Side-chain changes in an antibody Fv designed against a Clp R domain-containing protein

The target is a Clp R domain-containing protein from Kitasatospora: MTEHTLAPTDGPDALDDLLDAARAGTVERGHNEVATGHLLLALHGQVPGVAPGALAEAVGRSLAAHTWSRFPVPAGEFPPLSRYAGEVHQRLADGGPGPLAARLPPAVLECEPSGPGRLALHALGLTTRRAHRELVSAAAGRVSAPAGRRAGARRGRSRPAW

The starting Fv, with VH and VL each numbered sequentially, is: VH: QVQLQESGPGLVKPSQTLSLTCTVSAYSITGIIYWNWIRQHPGKGLEWIGYISNSGSTNYNPSLKSRVTISRDTSKNQFSLKLSSVTAADTAVYYCARKKYLSGFGSWGQGTTLTVSS VL: DIQMTQSPSSLSASVGDRVTITCRASQNINSHLAWYQQKPGKVPKPLIYSANLRSSGVPSRFSGSGSGTDFTLTISSLQPEDVATYFCHQYYSDSYTFGAGTKLELK

Backbone model:
Amino acid sequence: MTEHTLAPTDGPDALDDLLDAARAGTVERGHNEVATGHLLLALHGQVPGVAPGALAEAVGRSLAAHTWSRFPVPAGEFPPLSRYAGEVHQRLADGGPGPLAARLPPAVLECEPSGPGRLALHALGLTTRRAHRELVSAAAGRVSAPAGRRAGARRGRSRPAW
Amino acid sequence: QVQLQESGPGLVKPSQTLSLTCTVSAYSITGIIYWNWIRQHPGKGLEWIGYISNSGSTNYNPSLKSRVTISRDTSKNQFSLKLSSVTAADTAVYYCARKKYLSGFGSWGQGTTLTVSS
Amino acid sequence: DIQMTQSPSSLSASVGDRVTITCRASQNINSHLAWYQQKPGKVPKPLIYSANLRSSGVPSRFSGSGSGTDFTLTISSLQPEDVATYFCHQYYSDSYTFGAGTKLELK
């Protein structure tokens, strides 16, 4: 059972879907670069060990406190990744066991010494050690009870538009 | 993981219409998806044919556009290519592929060979 | 149409070599460029998108750089499994175009 029930790795589209969602959220908020907080928001309903509403709120506060460049994104361009969001993206591209949403918090905590993603995760008690513990559990196909609010945020996932 | 599978006749006579279908596995997504046809001639590079989006909009390679129609059947999770008035120059491996707006082609079908021969 | 000029058309290199492949667009495409790897008899595999972002599962020895018209794919230390043809692809315009490809072989 264990080898047959190991959590699958994400497919080739998962990382570009994450980035696409994060860039959309960045544009919607009027921000001029994709920060680690935008990555977390794009997967907030899937991050193990944290209630979706609590994560979205914590990330919202950390992004509001973040110092943004004064220069807007040029017309016809998309917001670039911040340095640490780029490093997180490349870490996730390396792959590994477990779903992308479980791999994202440890990547943020390992790549970003301070910033909006780290601050949000720490505000929710998701330390580097705990984030790795959640990843190991998710890779084995187990799901921890989320911290924070008991009622989870509704996730808008749907079938393909077909 | 999304999966794409091409199907079609394999052999078509000159002047006829090629008809190919791509069947897409169901999965959860967000945003706009572009469902593409791409071909590769023997021993050569890749040529984009066109797309249909999940909102129904289409766009075609200008060099092929007078002969190309791409359509979808949402009830069957399929999209199709029709290429009219084929010649030997249309002999190629035909791929269907998924694309998001700001990324490349992330998922590809296995490809299906079309031969145009008398 | 935006033409994509790829160079070299072919090259040979030894395991461990640093390999560089270039792609030039006939007009500015910002960072809307992807790279693909295609092994003989196989479908193309995505490597890089947005000029410099590795697709999932792509080894870190692959990197992309550039913006505007000049783009580079680099393999920092060539491995035997990297023998393939490499294509660039622009998606800045709604008329997508590919480079002609670079065939990479082992010495």

All structures, and all gains, losses and neutral effects described here, are computed rather than measured.

If VL p.Arg54Leu is applied to the starting design, which serves as the initial template, predicted binding falls sharply. In CDR-L2, Arg54 forms a salt bridge with target Asp94, hydrogen-bonds to target Gln90 and rests against target Ala93. The mutant cannot be placed reliably on the target, plausibly because leucine offers neither a charge nor side-chain hydrogen bonds.

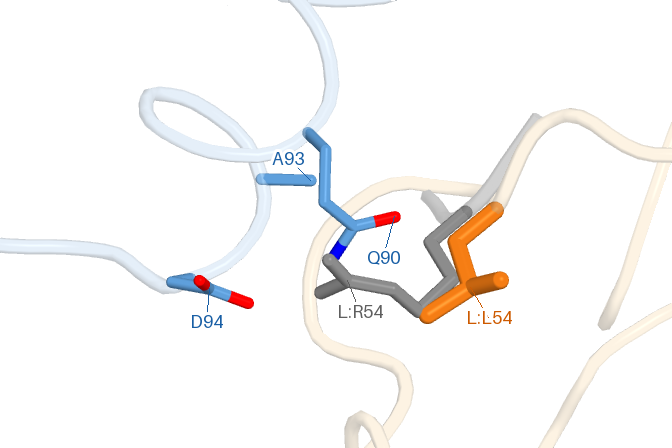
VL p.Arg54Leu is shown with the old side chain in gray, the new one in orange, and target Gln90, Ala93 and Asp94 in blue. Dashes in these pictures mark polar contacts in a single prediction; the discussion ignores those that don't recur across predictions.

Combining VH p.Ile29Ser with VL p.His32Asn has as its predicted consequence a large loss in complex formation. VH Ile29 has no stable target contact, whereas VL His32 lies against target Phe78. Losing this ring packing may explain why no dependable binding mode emerges, although the changes are not separated.

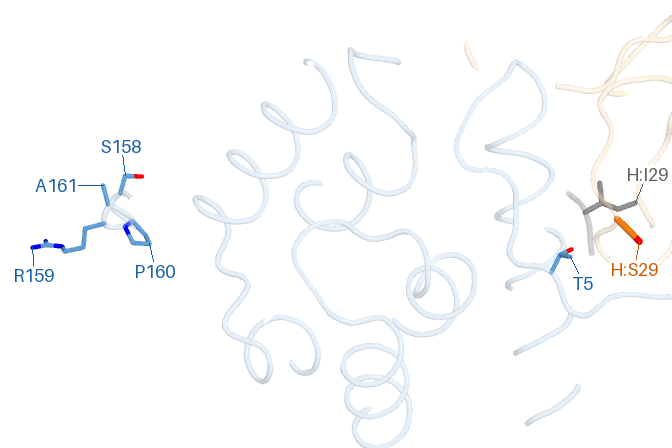
VH p.Ile29Ser is shown with target Thr5 and Ser158 to Ala161.

Scoring VH p.Trp35Phe suggests much poorer binding. Trp35 makes no persistent contact with the target and the mutant's placement is uncertain, so contacts do not explain the result. The larger ring may support the VH fold.

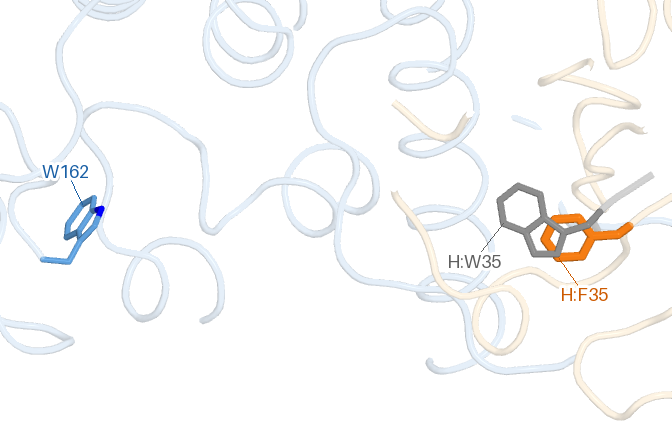
VH p.Trp35Phe is shown with target Trp162.

Swapping in VH p.Ser107Arg and VL p.Asn30Arg is expected to leave the Fv a weaker binder. In the template, VH Ser107 hydrogen-bonds to target Asp13 through both backbone and side chain, while VL Asn30 bonds to the backbone of target Gly76 and lies against target Glu77. The mutant yields no reliable complex; long arginines may fit poorly at one or both of these short polar contacts.

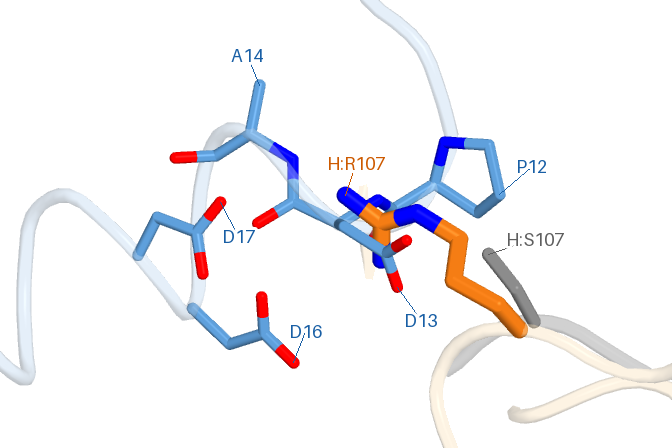
VH p.Ser107Arg is overlaid on the template's pose, with target Pro12, Asp13, Asp16 and Asp17.

If VH p.Tyr101Lys is applied, predicted binding rises greatly, and this mutant becomes the template. Tyr101, in CDR-H3, has no stable target contact, and the lysine only grazes target Phe78, so direct contacts explain little. One inference is that positive charge suits a loop facing target Asp13, Asp16, Asp17 and Asp20.

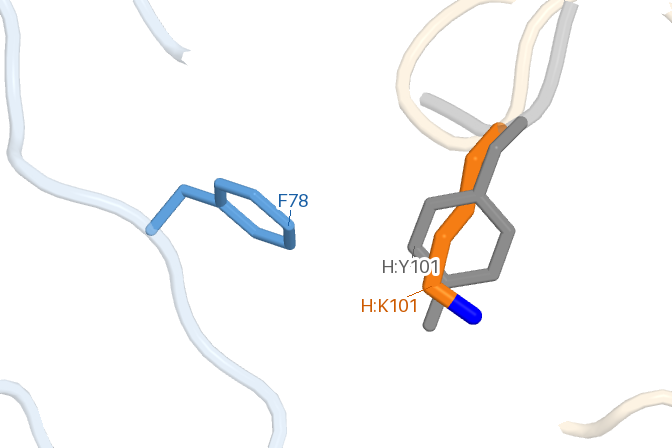
VH p.Tyr101Lys is shown with target Phe78.

For VH p.Ser28Tyr with VH p.Arg98His, the computed consequence for complex formation is a large loss. VH Ser28 merely brushes target His4, but VH Arg98, at the base of CDR-H3, forms salt bridges with target Asp13 and Asp17. Histidine is shorter and mostly neutral, which could account for the absence of a well-defined complex, though the bulky tyrosine may contribute.

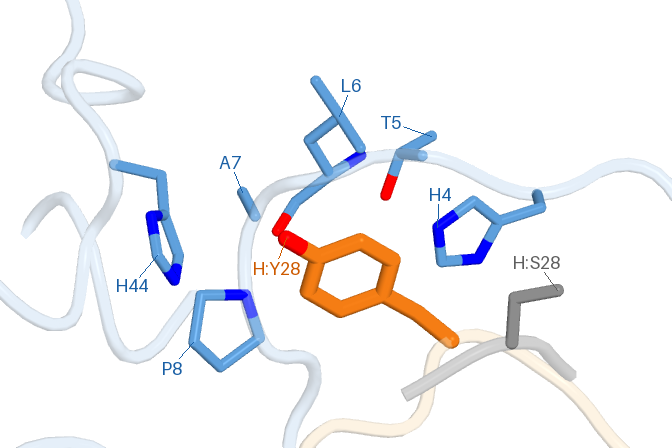
VH p.Ser28Tyr is overlaid on the template's pose, with target His4 to Pro8 and His44.

Scoring VH p.Thr30Glu with VH p.Ser107Arg suggests poorer binding. VH Thr30 only skims target Ala21 and His44; the glutamate meets target Leu6 but brings its negative charge close to target Asp17. VH Arg107 trades the serine's hydrogen bonds for a salt bridge with target Asp13 and packing against that residue and target Pro12. Elsewhere, VH Lys100 gains a bridge to target Asp17, while VH Arg98 and Ser103 lose packing and VL Arg54 loses a hydrogen bond. Repulsion and lost contacts seem to outweigh the new bridges.

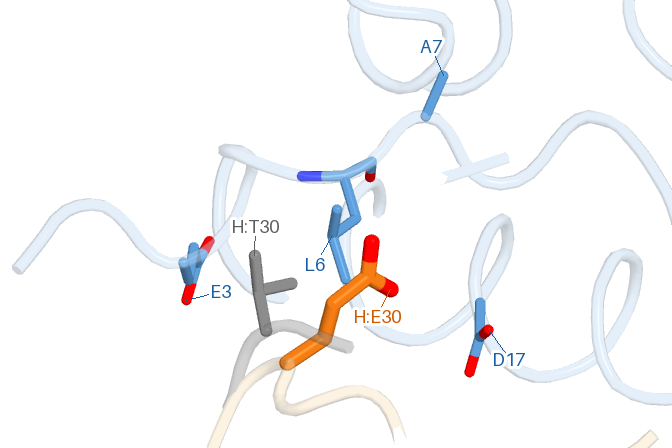
VH p.Thr30Glu is shown with target Glu3, Leu6, Ala7 and Asp17, the template being overlaid on the new pose.

Swapping in VH p.Ala26Asp and VH p.Ile29Gly gives a binder predicted to be about equally good, and the template is kept. Neither original CDR-H1 residue engages the target steadily, nor does the new aspartate. The Fv shifts and VH Gly29 just reaches target Asp17, suggesting some tolerance in this stretch.

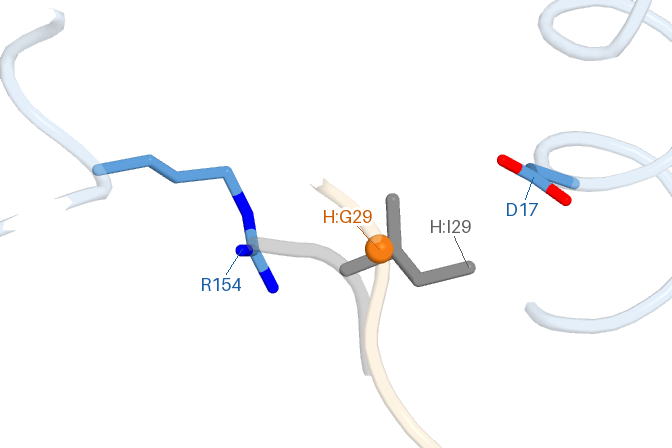
VH p.Ile29Gly is shown with target Asp17 and Arg154, the template being overlaid on the new pose.

If VL p.Tyr49Phe and VL p.Leu53Tyr are applied, modelled binding goes down. At framework position 49, phenylalanine preserves packing against target Asp16, Leu19 and His89 but lacks the hydroxyl that bonds to this histidine. VL Tyr53 keeps the leucine's contacts with target Leu81 and His89 and adds target Leu19. A backbone hydrogen bond of VL Arg54 moves from target Gln90 to His89, and VH Leu102 gains contact with target Asp20. Either the missing hydroxyl or adjustment around the larger ring could be responsible.

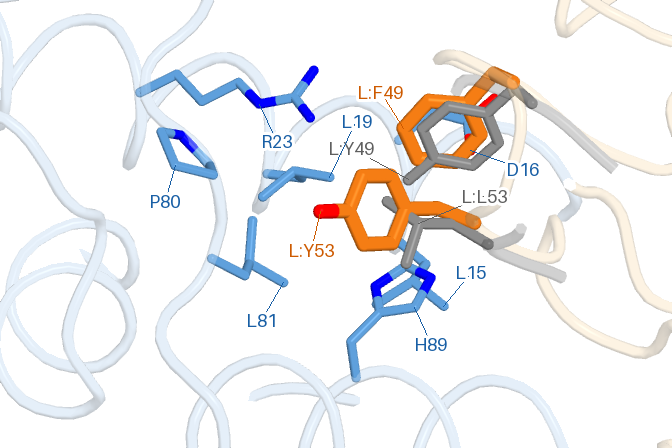
VL p.Tyr49Phe and p.Leu53Tyr are shown with target Asp16, Leu19, Leu81 and His89.

VH p.Arg98Leu has as its predicted consequence a large loss in complex formation. Leucine cannot reproduce the salt bridges to target Asp13 and Asp17, and no trustworthy placement is found. This change isolates VH Arg98 and, in agreement with the histidine mutant, implies a need for a long, positive side chain.

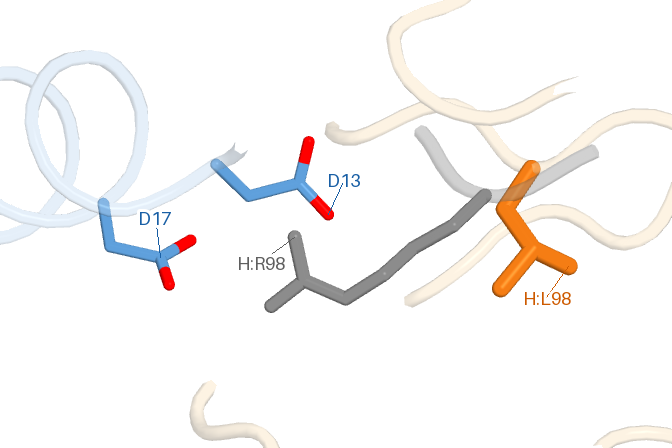
VH p.Arg98Leu is shown with target Asp13 and Asp17.

Scoring VH p.Lys100Met with VH p.Lys101Asp suggests far poorer binding. Methionine removes the charge that pairs with target Asp20, and aspartate reverses that of the lysine grazing target Phe78. The binding mode becomes uncertain, consistent with an acidic surface preferring a positive CDR-H3, but the share of each change is unknown.

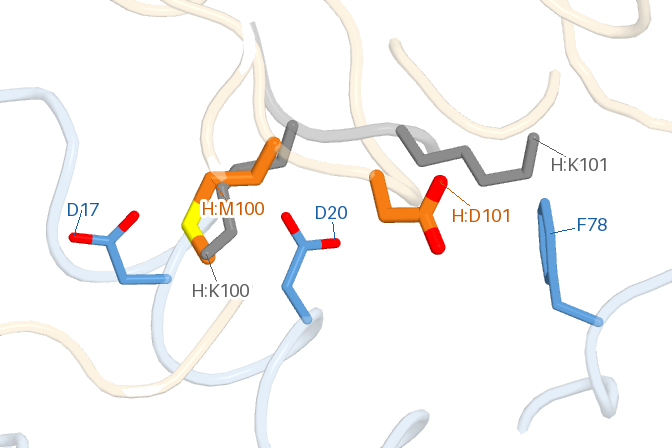
VH p.Lys100Met and p.Lys101Asp are shown with target Asp17, Asp20 and Phe78.

Swapping in VL p.Leu53Thr is expected to leave a much weaker binder. The leucine sits against target Leu81 and His89, and without it the Fv finds no convincing position. Threonine is probably too short and polar to cover this patch.

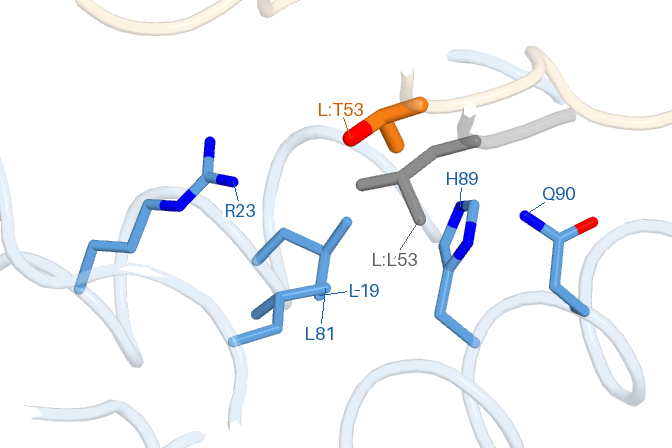
VL p.Leu53Thr is shown with target Leu19, Arg23, Leu81, His89 and Gln90.

If VH p.Thr30Gly and VH p.Gly104Arg are applied, predicted binding goes up, and both enter the template. VH Gly30 gives up the threonine's faint contacts. Where VH Gly104 has no stable partner, arginine forms salt bridges with target Asp13 and Asp16 and bonds to the backbone of target Pro12. VH Leu102 gains a backbone hydrogen bond to target Arg23, while VL Arg54 leaves target Ala93. Charge pairing is a plausible contributor, but neither change is tested alone.

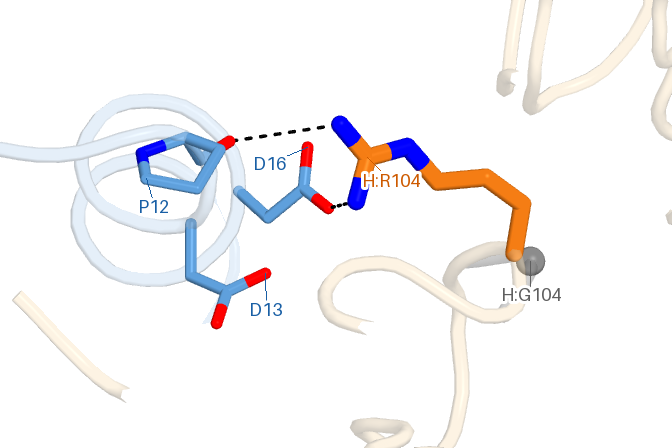
VH p.Gly104Arg is shown with target Pro12, Asp13 and Asp16.

For VL p.Asn30Tyr, the computed consequence for complex formation is essentially no difference, so the template stands. The asparagine lies against target Glu77; tyrosine keeps this contact, adds target Gly76 and bonds to the backbone of target Ala75. The Fv also shifts, which may offset the extra contacts.

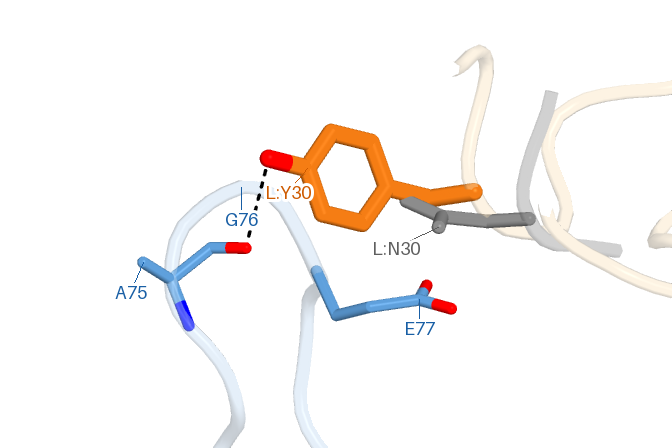
VL p.Asn30Tyr is shown with target Ala75, Gly76 and Glu77.

Scoring VH p.Ser57Asp with VH p.Arg104Gly suggests roughly unchanged binding, and neither is adopted. Position 57, in CDR-H2, has no stable target contact in either form, and the restored glycine only brushes target Asp16. VH Gln1, Leu102 and Ser103 also lose contacts, while VH Lys101 settles against target Phe78. The contacts do not explain why losing the arginine's bridges costs so little, which cautions against crediting it alone for the earlier gain.

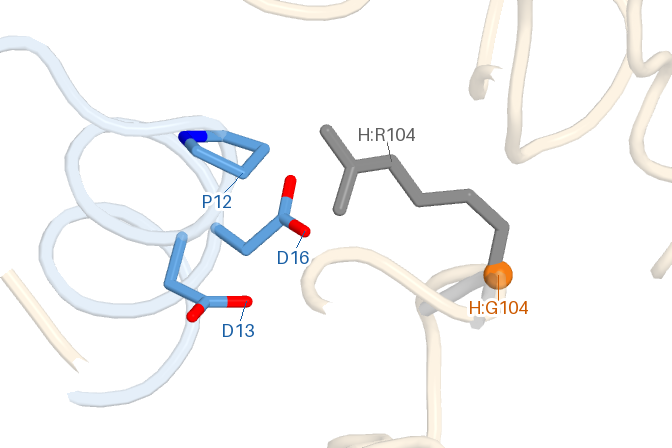
VH p.Arg104Gly is shown with target Pro12, Asp13 and Asp16.

Swapping in VH p.Leu102Phe and VL p.Tyr92Asn is predicted to leave a stronger binder, and both are carried forward. Phenylalanine retains the leucine's contacts with target Arg23 and Phe78, extends onto target Asp20 and Ala24, and adds a backbone hydrogen bond to that aspartate. VL Asn92 grazes target Gly76, where the tyrosine has no stable contact. The VH Lys101 backbone now bonds to target Asp20, and VL His32 gains target Glu77 and the Phe78 backbone, although VH Arg98 loses packing on target Asp13 and VH Arg104 its bond to target Pro12. The broader ring may cover the helix better, but the VL change could also help.

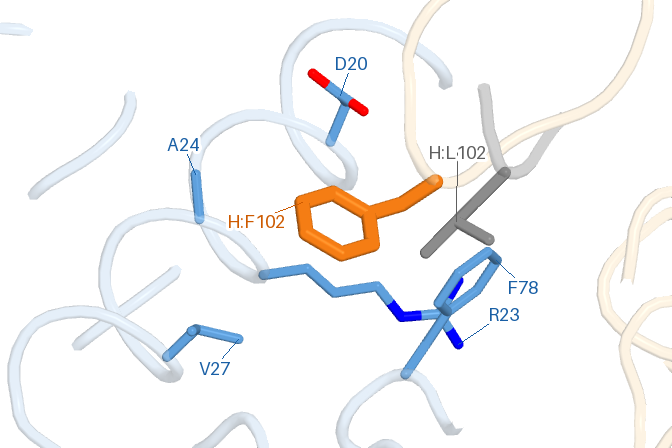
VH p.Leu102Phe is shown with target Asp20, Arg23, Ala24, Val27 and Phe78.

The best design carries VH p.Thr30Gly, p.Tyr101Lys, p.Leu102Phe and p.Gly104Arg together with VL p.Tyr92Asn. Its interface is modelled with confidence, and it is predicted to bind far better than the starting Fv.

Its sequence is: VH: QVQLQESGPGLVKPSQTLSLTCTVSAYSIGGIIYWNWIRQHPGKGLEWIGYISNSGSTNYNPSLKSRVTISRDTSKNQFSLKLSSVTAADTAVYYCARKKKFSRFGSWGQGTTLTVSS VL: DIQMTQSPSSLSASVGDRVTITCRASQNINSHLAWYQQKPGKVPKPLIYSANLRSSGVPSRFSGSGSGTDFTLTISSLQPEDVATYFCHQYNSDSYTFGAGTKLELK

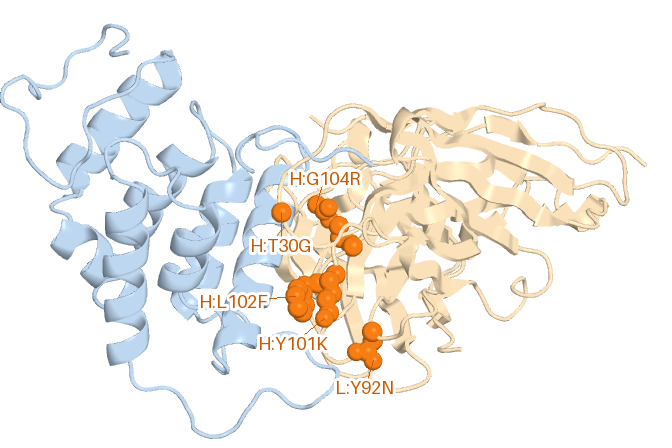
The whole final complex is shown with the target in pale blue, the Fv in pale orange and the side chains that differ from the start as orange spheres.

The predictions favor a positively charged CDR-H3 along the target's acidic helix: VH Arg98 against target Asp13 and Asp17, VH Lys100 against target Asp20, and lysine at VH 101. VH Arg104 pairs with target Asp16 but appears dispensable. They also favor a large hydrophobic residue at VH 102 against target Arg23 and Phe78, histidine at VL 32 beside that same ring, and a small hydrogen-bonding residue at VH 107, although these preferences come from paired changes. Around target Leu81, His89 and Asp94, the preferred VL residues are a hydroxyl-bearing Tyr49, an aliphatic Leu53 and a charged Arg54. The models argue against removing the charges at VH 98, VH 100 or VL 54, placing acidic residues near the target's aspartates, putting arginine at VH 107, or shrinking VL Leu53 or VH Trp35.